# An antibody Fv against a Calidithermus effector binding protein

The starting design is an antibody Fv that sits on a largely helical face of its target, the integron-associated effector binding protein from Calidithermus.

Target: MEVVQEGPFKVVGLKVVARWEELWREMPRAWEEFIARHGAVVHRLEPAFVDVSLGKSGDLYVQVVGSRVHAFEDVPPGMVALEIPAQRYVRYRHAGPVEGIALSFGRMYAWAKDNGLEADEFKLDVGYTAGGAEQEHELFVRVKP

Starting design: VH: QVQLQQSGAELVRPGTSVKISCKASGYNLIFRLIGWVKQRPGHGLEWIGDIFALSGLENYNEKFKGKATLTADTSSSTAYMQLSSLTSEDSAVYFCATTTRKGSYWGQGTTLTVSS VL: DIQMTQSSSSFSVSLGDRTTITCKASEDIEGRVAWFQQKPGNAPRLLISGGSNLATGVPSRFSGSGSGKDYTLSITSLQTEDVATYYCQQDAGSTLTFGGGTKLEIK

All structures and outcomes here are computed predictions, untested by experiment. Binder residues are labelled HC (heavy chain) or LC (light chain), and unlabelled residues belong to the target. Numbering is sequential along each chain.

CDR-H1 and CDR-H2 cover a hydrophobic stretch that includes W24, P28, W31 and Y128. The light chain also touches W24 and meets the charged R25, E26 and R29. This design is the first reference, and each variant is built on and compared with the reference of the moment.

## HC N59D and LC L96F

Predicted binding under these mutations is greatly impaired. HC N59 in CDR-H2 and LC L96 in CDR-L3 both rest against W24, and the variant has no reliable placement on the target. Added charge or bulk beside the indole may be responsible, but the two cannot be separated.

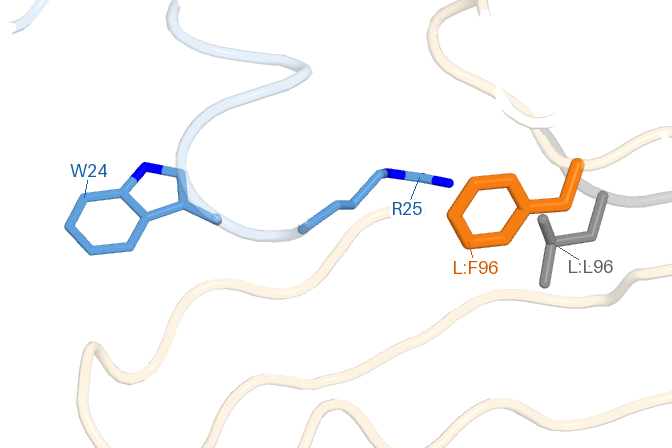
LC L96F near W24 and R25, with the old side chain gray, the new one orange and target residues blue. The close-ups each come from a single predicted structure, whose polar contacts are dashed; the text follows the consensus of the predictions, so the two can differ.

## HC S55K and HC L57E

Judged against the reference, this CDR-H2 pair confers improved predicted binding. HC S55 has no steady partner, whereas HC K55 forms a salt bridge with D51 and lies against Y128. HC E57 keeps the leucine's contact with W24 but gives up W20 and L23. The pose shifts, and HC R32 pairs with E32. The new ion pairs plausibly outweigh the lost packing, and both mutations carry forward.

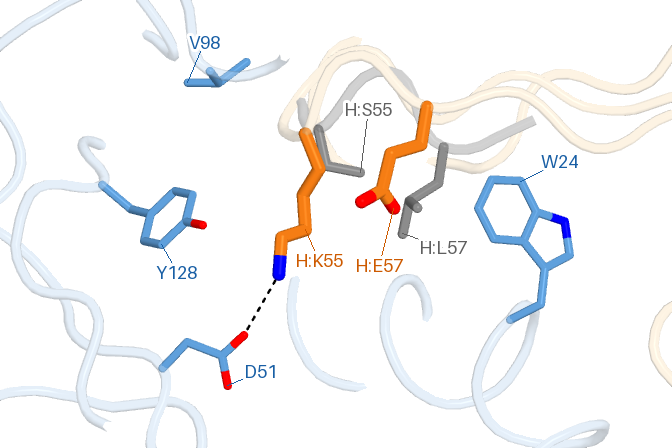
HC S55K and HC L57E with W24, D51, V98 and Y128, the old binder overlaid on the new pose.

## HC K55T

With HC K55T, the binder is predicted to hold the target less firmly. Threonine still touches Y128 but loses the bridge to D51, which suggests that lysine's charge and reach matter here.

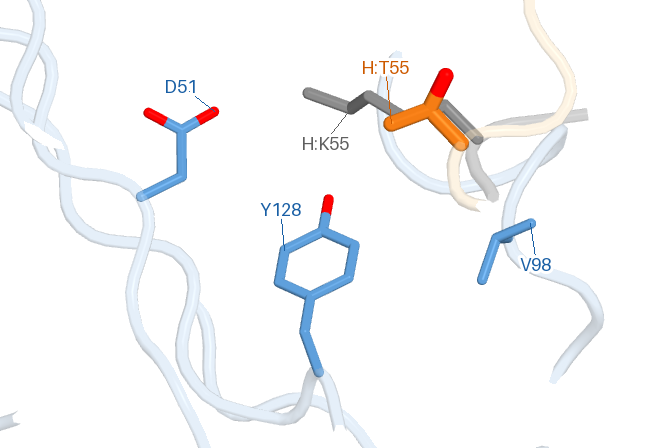
HC K55T with D51, V98 and Y128.

## HC E58T and LC G93T

This variant is a stronger predicted binder than the reference. HC position 58 only grazes W24 before and after. In CDR-L3, LC T93 settles against E21, which glycine scarcely reaches, and neighbouring LC S94 gains contact with W24. A closer fit of this loop may help, although neither mutation is tested alone. Both are kept.

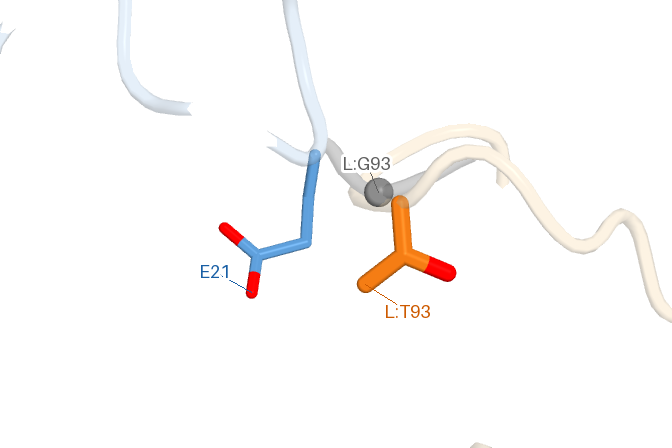
LC G93T beside E21.

## HC D50S, HC F52I, HC N59Q and LC L96I

The prediction for this set is a large impairment. In the reference, all three HC residues touch W24. HC D50 also hydrogen-bonds to it and pairs with R25, HC F52 covers P28 and W31, and LC L96 leans on R25. No dependable pose remains, perhaps because so much of this cluster changes at once.

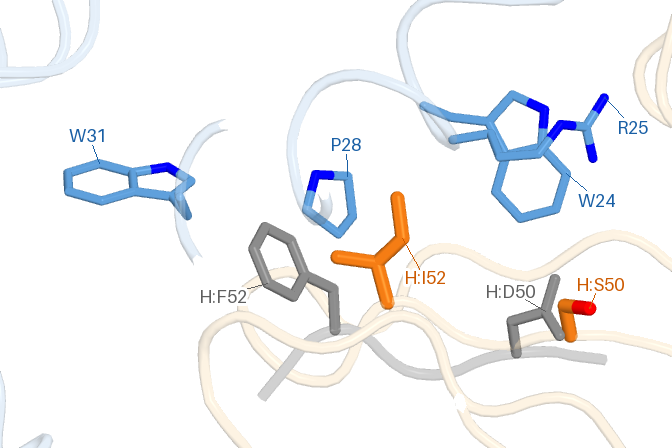
HC F52I and HC D50S with W24, R25, P28 and W31.

## HC E57W

If the binder takes HC E57W, its complex is expected to form about as readily. Tryptophan keeps W24 and adds M27, but HC F52 loses W24 and LC T93 loses E21. Gains and losses appear to cancel, and the reference stands.

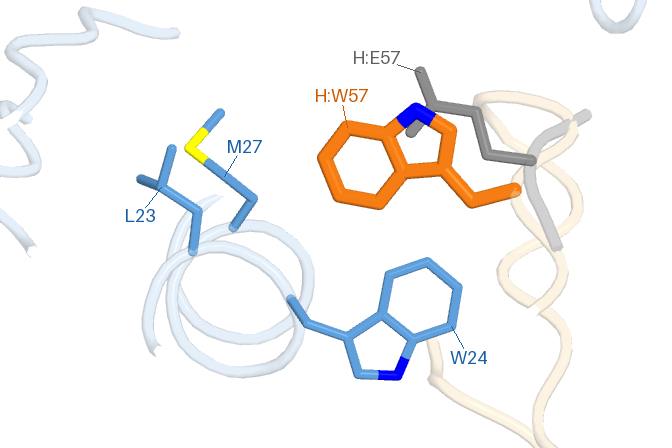
HC E57W with L23, W24 and M27.

## HC I30A

Modelled binding under HC I30A is improved. This CDR-H1 isoleucine only brushes the loop from A130 to G132, and alanine only brushes G132. However, HC N28 gains a hydrogen bond to the G131 backbone and HC F31 meets G132. The smaller side chain probably lets its neighbours approach, and it joins the reference.

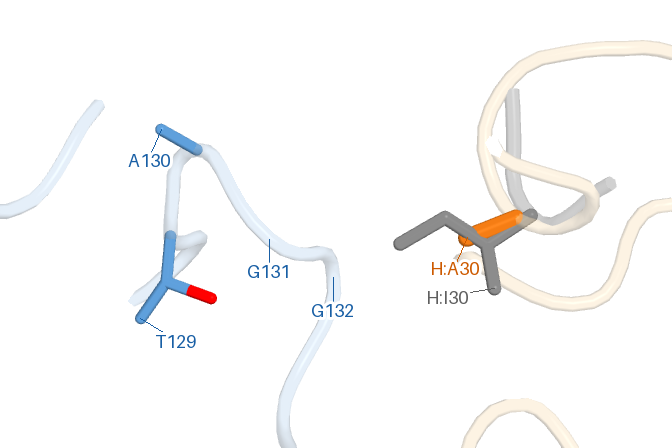
HC I30A beside T129, A130, G131 and G132.

## HC L33S and HC E57Y

Against the reference, this pair confers sharply diminished predicted binding. HC L33 in CDR-H1 spans W24, R25 and P28, while serine retains only W24, adding a hydrogen bond to its backbone. HC Y57 reaches beyond W24 to W20, L23 and M27, but the pose shifts and HC D50 loses its hydrogen bond to W24. The added aromatic contact apparently cannot offset the disturbed centre.

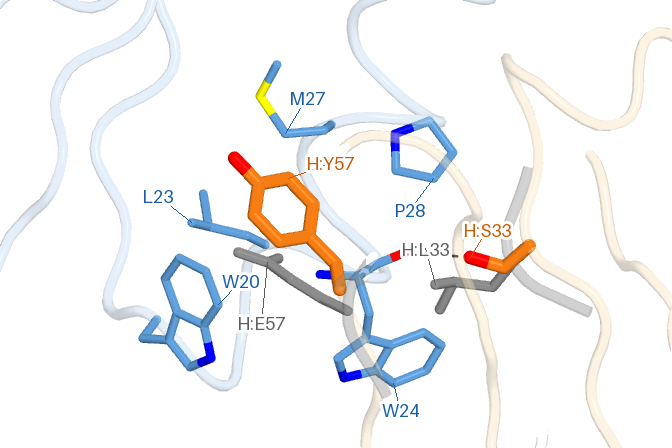
HC E57Y and HC L33S with W20, L23, W24, M27 and P28, the old binder overlaid on the new pose.

## HC I34N, HC T99E, LC R32K and LC A92Y

With these mutations, the binder is computed to hold the target more firmly. In CDR-H3, HC E99 bridges to R29 where threonine has no steady contact, and HC R101 gains a bridge to E33. LC K32 in CDR-L1 keeps the pairing with E22 without arginine's close approach to the positive R19. LC Y92, replacing a barely engaged alanine, lies against R19 and makes a backbone hydrogen bond with it. HC position 34 has no steady contact either way. Better charge matching is a likely contributor, and all four carry forward together.

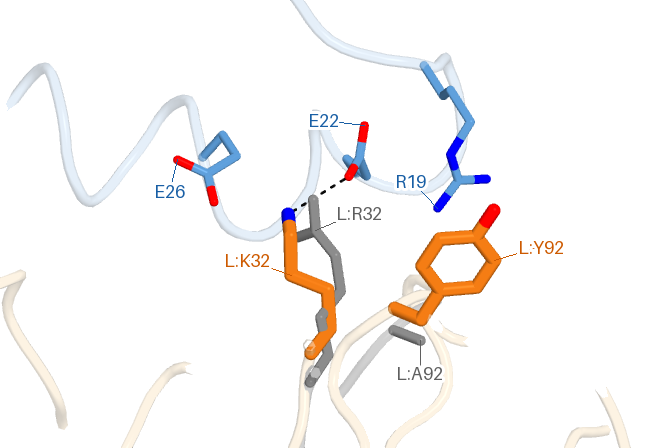
LC R32K and LC A92Y with R19, E22 and E26.

## HC R32Q and HC D50N

This variant is predicted to be a roughly equivalent binder. HC Q32 trades the salt bridge with E32 for a hydrogen bond. HC N50 loses the aspartate's bonds to W24 and R25, and nearby packing on W24 thins. New links from HC T74 to G132 and from LC E30 to R19 may compensate. Neither mutation is kept.

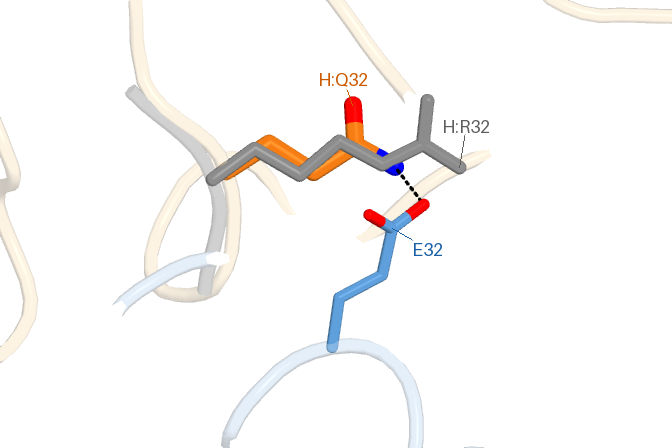
HC R32Q beside E32.

## HC L33F and HC F52Y

A large impairment is the modelled result for this pair. HC F33 keeps R25 and P28 but loses W24, and HC Y52 keeps P28 but loses W24 and W31. The larger side chains seem to fit poorly against the target's tryptophans.

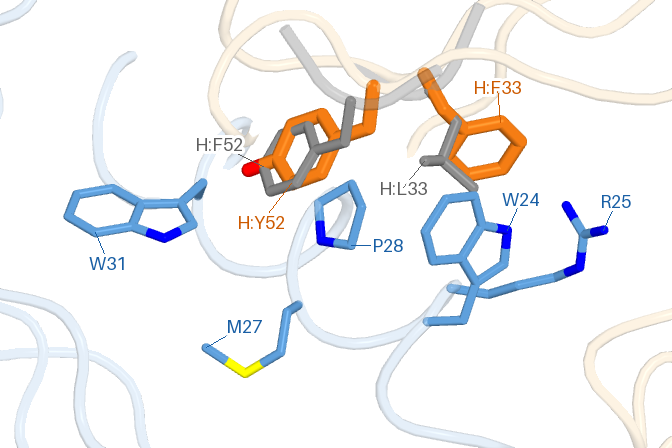
HC L33F and HC F52Y with W24, R25, M27, P28 and W31.

## HC L33G and HC L54V

After these mutations, the complex is expected to form far less readily. Glycine removes the side chain covering W24, R25 and P28, while valine shortens the CDR-H2 residue touching W31 and Y128. No credible pose emerges, plausibly because too much hydrophobic packing is lost.

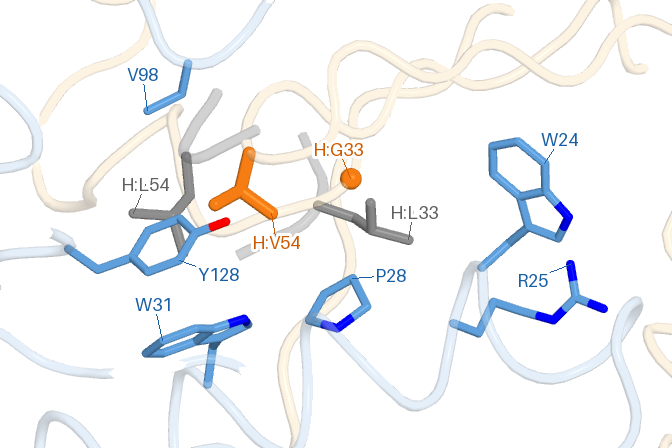
HC L54V and HC L33G with W24, R25, P28, W31, V98 and Y128.

## HC L33Y and HC K55P

Predicted binding under this pair is severely impaired. Tyrosine enlarges the residue facing W24, R25 and P28. Proline removes the lysine that meets D51 and Y128, and may also distort CDR-H2. With no trustworthy pose, these explanations remain inferences.

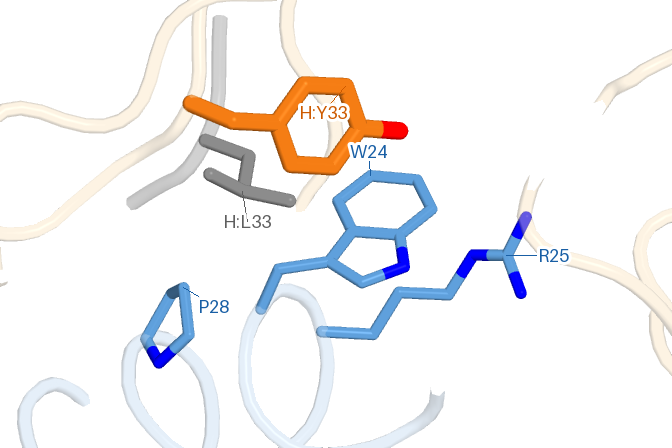
HC L33Y with W24, R25 and P28.

## HC R101T

Judged against the reference, HC R101T confers little change in predicted binding. Arginine lies on R29 and A30 and pairs with E33, whereas threonine makes no lasting contact. The contacts do not explain why this costs so little. The reference stands.

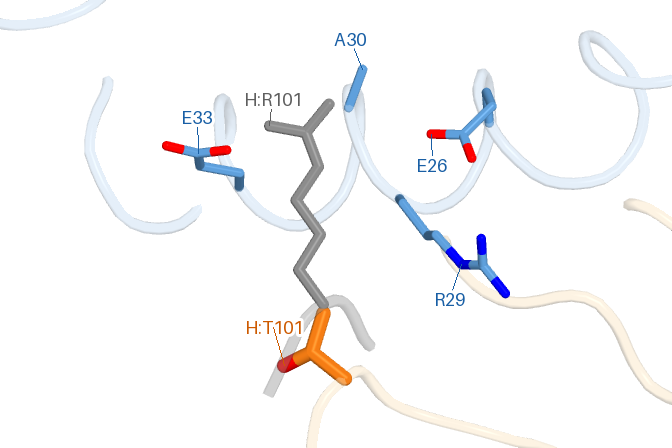
HC R101T with E26, R29, A30 and E33.

## HC R32L and LC D91S

With this pair, the modelled binder holds the target about as firmly. HC L32 still touches E32 without the salt bridge, and LC S91 gives up the bridge to R29. HC R101 moves from R29 and E33 to E32, which may partly compensate. Neither mutation is adopted.

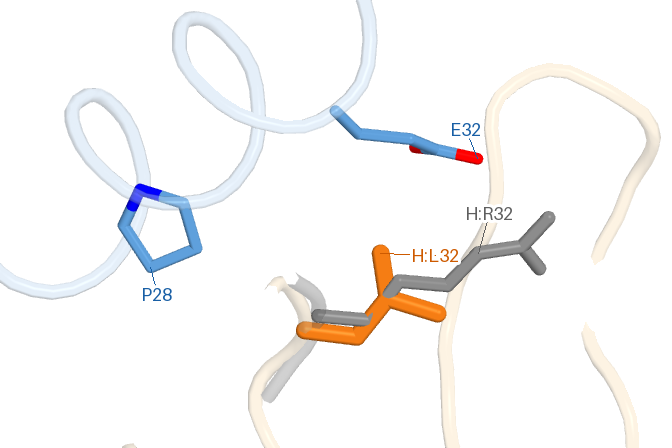
HC R32L with P28 and E32.

## HC L33Y and LC Y92F

This variant is a weaker predicted binder than the reference. HC Y33 touches W24 and P28 and hydrogen-bonds to the W24 backbone, but loses R25, while HC D50 loses both W24 and R25. LC F92 leaves R19 for a backbone hydrogen bond with R25. The new tyrosine may crowd HC D50, although either mutation could contribute.

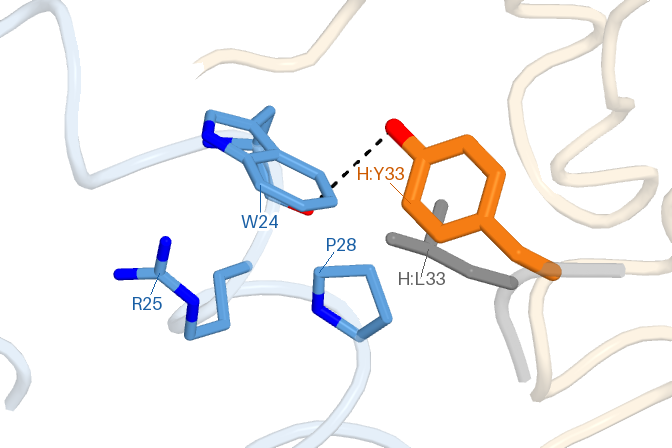
HC L33Y beside W24, R25 and P28.

## The final design

The best design carries HC I30A, HC I34N, HC S55K, HC L57E, HC E58T, HC T99E, LC R32K, LC A92Y and LC G93T. It is predicted to bind far better than the start, with a confidently modelled interface.

Final design: VH: QVQLQQSGAELVRPGTSVKISCKASGYNLAFRLNGWVKQRPGHGLEWIGDIFALKGETNYNEKFKGKATLTADTSSSTAYMQLSSLTSEDSAVYFCATETRKGSYWGQGTTLTVSS VL: DIQMTQSSSSFSVSLGDRTTITCKASEDIEGKVAWFQQKPGNAPRLLISGGSNLATGVPSRFSGSGSGKDYTLSITSLQTEDVATYYCQQDYTSTLTFGGGTKLEIK

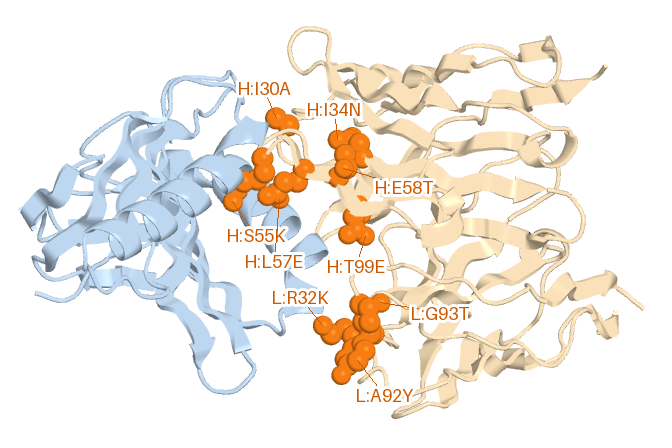
The final complex, with the target pale blue, the binder pale orange and side chains that differ from the start as orange spheres.

## What the target wants

The predictions favor a closely fitted hydrophobic centre: HC L33 and HC F52 over W24 and P28, HC F31 and HC L54 against W31, and LC L96 beside R25. Around it they favor complementary charges, with HC K55 facing D51, HC E99 facing R29 and LC K32 facing E22, though only the first is tested alone. A small residue at HC position 30 suits the G132 loop, and LC Y92 and LC T93 belong to favorable combinations near R19 and E21.

HC positions 32, 57 and 101 and LC position 91 tolerate some change. The predictions argue against removing the charge of HC K55 or remodelling several residues around W24 at once. Every variant that shrinks or enlarges HC L33 fares worse, always alongside another mutation, so leucine remains the best-supported choice there.